How do you grip a surface where greasy methionine and leucine side chains lie among arginines, glutamates and exposed backbone? Covering the nonpolar parts pays, but every polar group that loses its water needs a new partner. That was the problem facing a nanobody against YdfZ, a putative selenium delivery protein from Rahnella.

Here was the target: MVNTFTYDRYRNRIGQGTRVMDAETGVTGKIAAFRVQNGSPEELRRENCVELVGQKGLFKPVSLMRLEATTA

And here was the starting binder: EVQLVESGGGVVQPGGSLRLSCAASGFTISDNVMYWYRQAAGIERELIAAISLSGYTRYVDSVKGRFTISRDNSENTMYLQMNSLRAEDTGLYYCATYLPRRGRIFHLYWGQGTLVTVSS

Modelled complex:
Amino acid sequence: MVNTFTYDRYRNRIGQGTRVMDAETGVTGKIAAFRVQNGSPEELRRENCVELVGQKGLFKPVSLMRLEATTA
Amino acid sequence: EVQLVESGGGVVQPGGSLRLSCAASGFTISDNVMYWYRQAAGIERELIAAISLSGYTRYVDSVKGRFTISRDNSENTMYLQMNSLRAEDTGLYYCATYLPRRGRIFHLYWGQGTLVTVSS
């Protein structure tokens, strides 16, 4: 069993816990979950399905940019 | 070489205004989400404003309606217009952006900061 994952704007792998930035709003955060029924990583990439910790609403993977793991 | 250079900080009375500048080199500001952060003594740096690739702007509640982020793409410079300044706005102000390195993963870059002091 593999964890749900997809690809960001630059086709970096992103999954739960990955730090990302939304290019459309500038919001940053860790991915909390994917709100998705089923789908390949490519199908999910275009879906409004990403929840970020502490942020309202859903984000599209194609609008996200993977950030470095450290906050410093 | 990537550089971010803040300027325009100074001493101002409560209710006053300042305009900060962030001159960028080594990248194009219109291709990146740009941020303003500030740091008061004894507090971690906090995000206060952002401008997205499309020009959409965001502000934290404490500055909303008083501060305006903008950019001049022909000068590769971002601005922060600060109005109705309060003592709690005192601190070092940094511009920042995320830029890709290896594998297109984004890393945070900061300027040196410019000091804003609001006192009577």

Everything I describe, structures and outcomes alike, was computed rather than measured, and real binding may differ. Numbering runs sequentially along each chain, without an antibody scheme.

At the outset, the binder's CDR1 and CDR2 loops met the target between Met21 and Val27, while CDR3 reached Tyr10, Asn12, Arg19, Met21 and the stretch from Met65 to Glu68. Each variant was built on the best design so far, which I'll call the reference, and compared with it.

## Variant 1: S52Y/L108H

With S52Y/L108H, the design ranked far below the reference in predicted binding. In CDR2, Ser52 had touched target Glu24 and Thr25 and hydrogen-bonded to the Glu24 backbone, while Leu108 in CDR3 had only grazed target Glu68. The variant could not be placed reliably. Tyrosine may have been too bulky at 52, but the mutations' effects could not be separated.

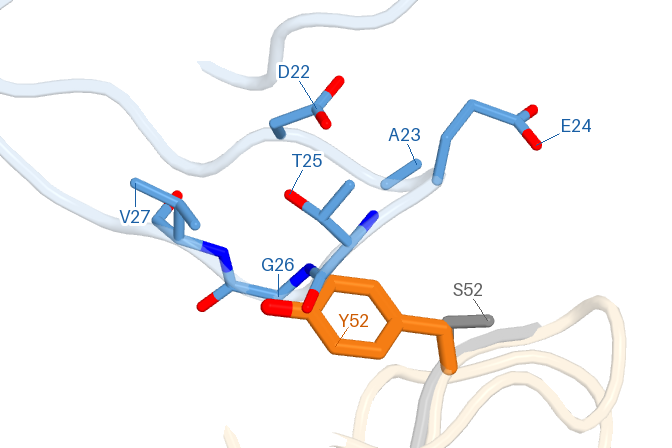
S52Y laid onto the earlier pose, with the old side chain gray, the new one orange and target residues Asp22 through Val27 blue. Each close-up shows one of several predicted models, with close polar atoms joined by dashes; only those that persist from model to model count as bonds in the text.

## Variant 2: S52G/H107Y

The binder was changed by S52G/H107Y, and predicted binding improved. Gly52 gave up serine's hydrogen bond, but its neighbors gained their own: Leu53 bonded backbone to backbone with target Ala23, and Ser54 bonded to target Glu24. Perhaps glycine let CDR2 settle closer. In CDR3, Tyr107 rested against target Glu68 without histidine's hydrogen bond. Both mutations were carried forward, with the credit belonging to the pair.

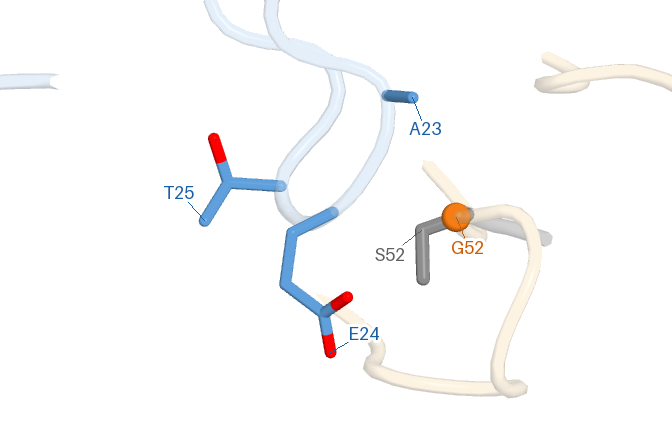
S52G beside target Ala23, Glu24 and Thr25.

## Variant 3: Y107K

The predicted effect of Y107K on binding was about neutral. Lysine only brushed target Glu68, where tyrosine had made fuller contact, and binder Tyr98 picked up target Thr28. Opposite charges brought no evident advantage, so tyrosine stayed.

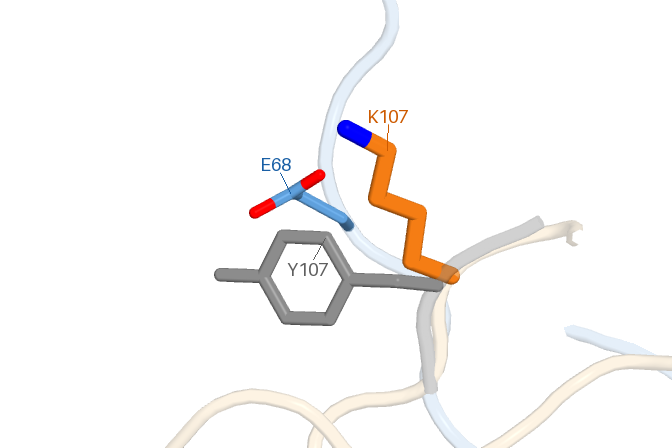
Y107K beside target Glu68.

## Variant 4: Y35E/Y107L

Under Y35E/Y107L, expected affinity went down sharply. Tyr35 in CDR1 had lain against target Met21 and Gly26, hydrogen-bonding to the Gly26 backbone; glutamate scarcely reached Gly26. Leu107 kept contact with target Glu68. I would suspect the exchange of a ring for a charge beside methionine, though neither mutation was tested alone.

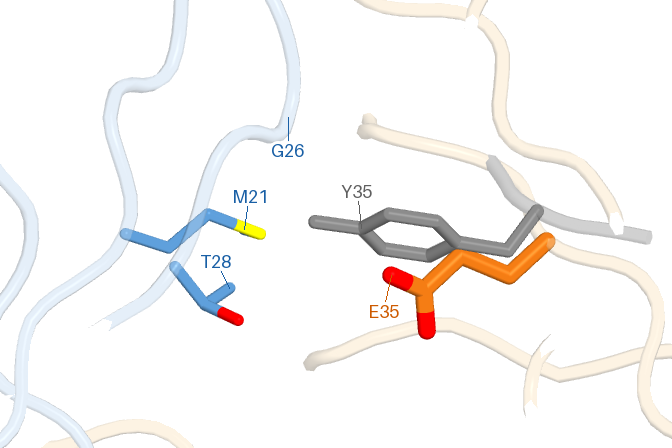
Y35E with target Met21, Gly26 and Thr28.

## Variant 5: R58L

Following R58L, modelled binding was greatly reduced. Arg58 in CDR2 had hydrogen-bonded to the backbone of target Thr25 and leaned on Val27. Leucine only skimmed both. Shorter, and with no side-chain donor, it apparently could not do arginine's job.

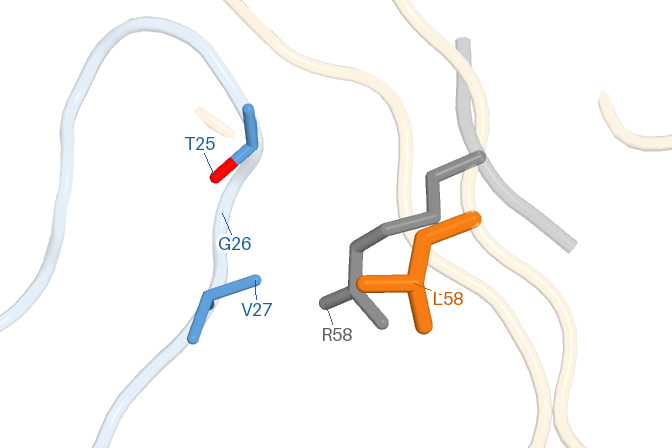
R58L with target Thr25, Gly26 and Val27.

## Variant 6: Y98H/Y107P

With Y98H/Y107P, the design fell far below the reference as a predicted binder. Tyr98 in CDR3 had hydrogen-bonded to target Arg19 and covered Met21 and Leu67, while Tyr107 had met target Glu68. No trustworthy arrangement of the complex emerged. Histidine offers less nonpolar surface and proline restricts the backbone, so either might have contributed.

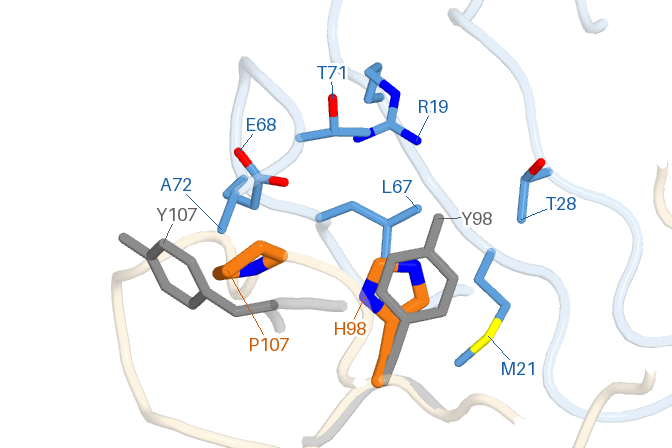
Y98H/Y107P laid onto the earlier pose, near target Arg19, Met21, Leu67 and Glu68.

## Variant 7: F106Y

The binder was changed by F106Y, and the computed result was weaker binding. Either ring at this CDR3 position touched target Tyr10 and Met65, with backbone-to-backbone hydrogen bonds to Arg66 and Glu68. The contacts therefore did not explain the loss. Possibly the added hydroxyl fitted poorly in a snug, nonpolar spot.

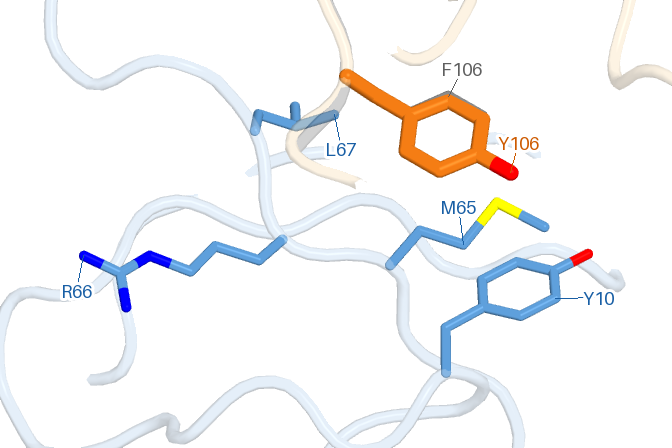
F106Y among target Tyr10, Met65, Arg66 and Leu67.

## Variant 8: G52N

The effect of G52N on predicted binding was strongly negative. Gly52 had made only glancing contact with target Ala23 and Glu24, and with asparagine the binder's placement became uncertain. Taken with the earlier tyrosine variant, this suggested that CDR2 had little room here. A residue can matter by staying out of the way.

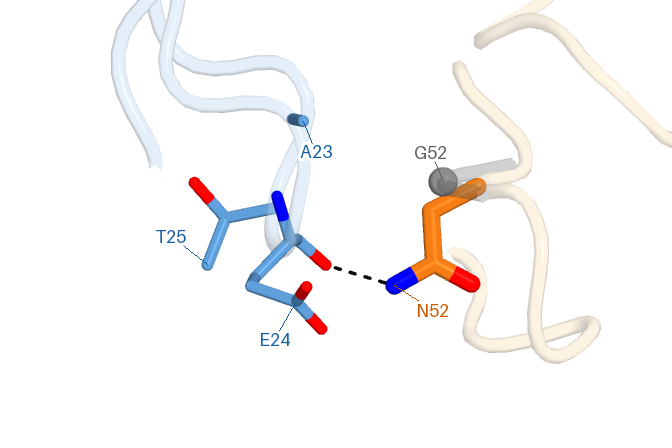
G52N near target Ala23, Glu24 and Thr25.

## Variant 9: V33Y

Under V33Y, computed affinity dropped steeply. Val33 in CDR1 had sat against target Met21 and Ala23. Tyrosine kept Met21, reached Thr25 and Gly26, and hydrogen-bonded to the Ala23 backbone, while CDR3 gained contacts with target Asn12 and Glu68. But binder Leu53 lost its hold on Ala23, and Ser54 its bond to target Glu24. The larger ring probably displaced CDR2, at a cost the new contacts could not repay.

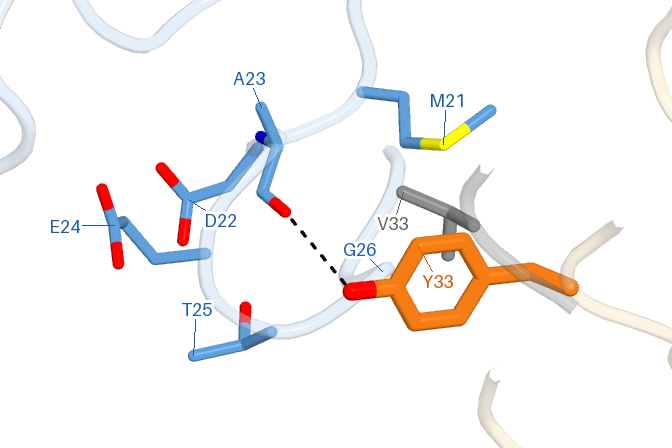
V33Y with target residues Met21 through Gly26.

## Variant 10: R104K

Following R104K, expected binding was essentially unaltered. Like arginine, lysine at this CDR3 position lay against target Tyr10 and hydrogen-bonded through its own backbone to target Asn12. Either long, positive side chain seemed adequate, and the reference kept arginine.

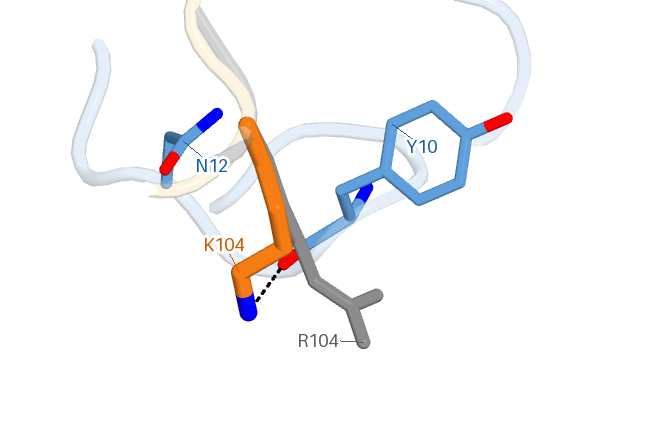
R104K with target Tyr10 and Asn12.

## Variant 11: P100R

With P100R, the design ranked above the reference in predicted binding. Pro100 in CDR3 had made no consistent contact, whereas arginine reached target Tyr10. Arginine pairs well with aromatic rings, which may explain the gain, although removing proline could also have relaxed the loop. This became the reference.

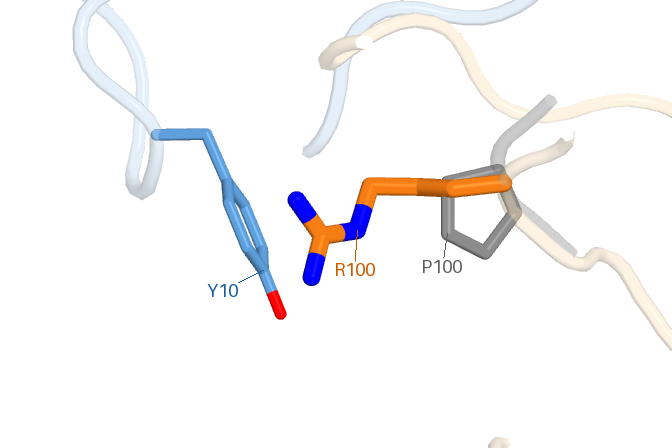
P100R beside target Tyr10.

## Variant 12: Y107H

The binder was changed by Y107H, and modelled binding was impaired. The restored histidine still touched target Glu68, as tyrosine had, but lacked the hydrogen bond it made in the starting design. This isolated a preference for tyrosine over histidine. The contacts did not reveal why, and since lysine had been tolerated, a large ring hardly seemed essential.

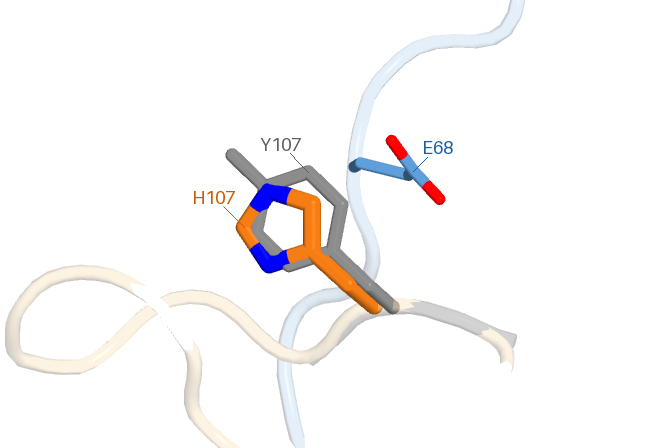
Y107H beside target Glu68.

## Variant 13: T57R

The expected effect of T57R on binding was roughly neutral. Neither residue engaged the target consistently, although the CDR2 neighbors Tyr56 and Arg58 belonged to the interface. This side chain probably pointed away, and threonine stayed.

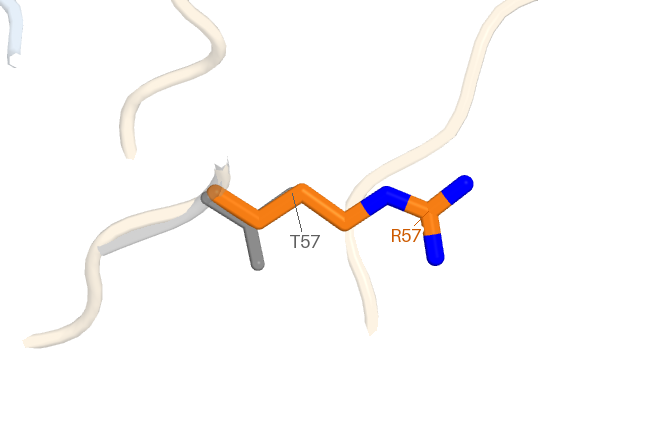
T57R, with no target residue close enough to be drawn.

## Variant 14: Y35N/L53F

Under Y35N/L53F, predicted affinity fell a long way. In CDR2, Phe53 preserved leucine's contacts with target Ala23 and added Arg9. However, Asn35 lost tyrosine's grip on target Met21 and Gly26, and binder Arg58 lost its bond to the target's Thr25 backbone. Both variants lacking Tyr35 thus fared badly, which pointed to that ring without isolating it.

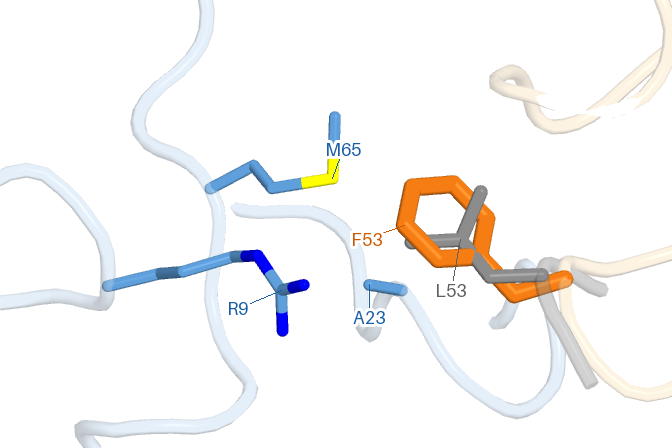
L53F with target Arg9, Ala23 and Met65.

## Variant 15: R102G

Following R102G, computed binding was enhanced. Neither residue at this CDR3 position made lasting contact with the target, so the contacts offered no explanation. Glycine may have eased a turn, or reduced repulsion in an arginine-rich loop. The mutation was carried forward.

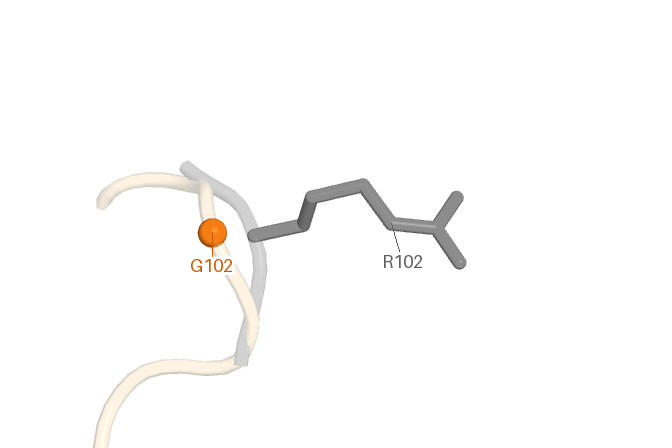
R102G, with no target residue near enough to appear.

## Variant 16: Y98N

With Y98N, the design ranked below the reference in expected binding. Asparagine still touched target Met21 and Leu67, but the hydrogen bond to Arg19 disappeared. Tyrosine's length probably let it cover the nonpolar patch and reach the polar partner beyond.

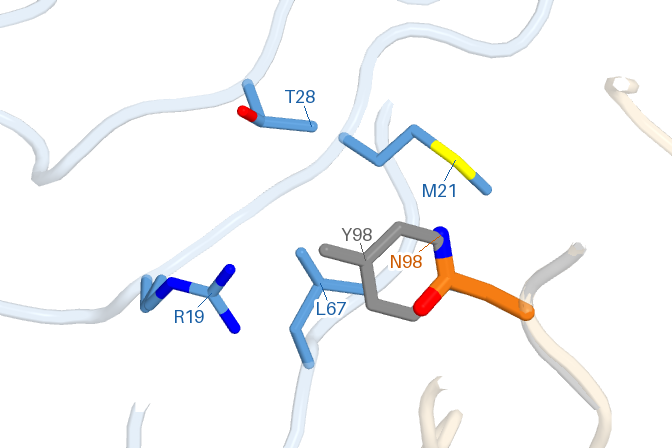
Y98N with target Arg19, Met21, Thr28 and Leu67.

## Variant 17: F106W

The binder was changed by F106W, and predicted binding was severely impaired. Tryptophan retained the contacts with target Tyr10 and Met65 and the backbone bonds to Arg66 and Glu68. Nearby, binder Arg104 stopped resting on Tyr10 and made new contacts with target Asn12. As with F106Y, I would infer that a ring bulkier than phenylalanine's fitted poorly.

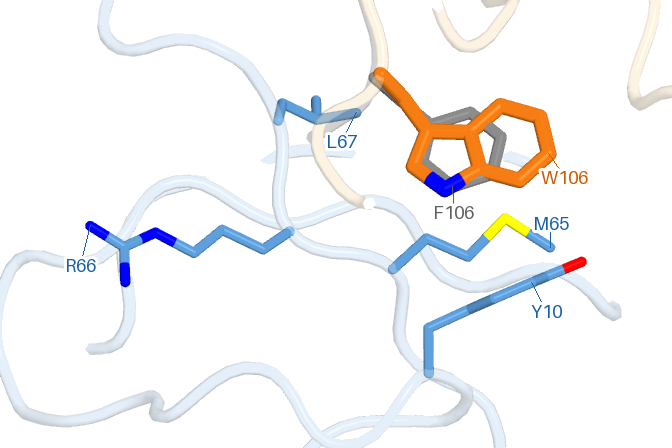
F106W among target Tyr10, Met65, Arg66 and Leu67.

## What the predictions favored

The best design overall was variant 15, carrying S52G/P100R/R102G/H107Y. It ranked far above the start in predicted binding, and its interface was modelled with confidence.

Here was its sequence: EVQLVESGGGVVQPGGSLRLSCAASGFTISDNVMYWYRQAAGIERELIAAIGLSGYTRYVDSVKGRFTISRDNSENTMYLQMNSLRAEDTGLYYCATYLRRGGRIFYLYWGQGTLVTVSS

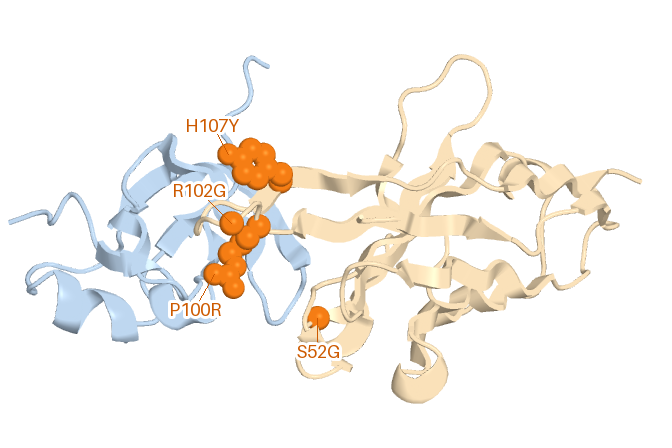
The final complex, with the target pale blue, the binder pale orange and the side chains that differ from the start as orange spheres.

So what did this target want? Around its Met21, the predictions favored a compact binder Val33 together with Tyr35 and Tyr98, whose rings covered nonpolar surface while hydrogen-bonding to the target's Gly26 backbone and Arg19, respectively. Along target Ala23 to Val27, they favored a tiny residue at binder position 52, hydrogen bonds from the Leu53 backbone and Ser54, and a long donor such as Arg58. Binder Tyr56 also lay against target Thr25, but was never varied.

In CDR3, they favored phenylalanine at 106, with its ring against target Tyr10 and Met65 and its backbone paired with Arg66 and Glu68, flanked by the binder's untested Ile105 and by tyrosine or lysine at 107. Long, positive side chains at binder positions 100 and 104 suited target Tyr10, and glycine was preferred to arginine at 102.

The changes to avoid in the binder were added bulk at 33, 52 or 106, shorter replacements at 58, 98 and probably 35, and histidine at 107. In these predictions, a new contact was worth having only if the surrounding contacts survived it.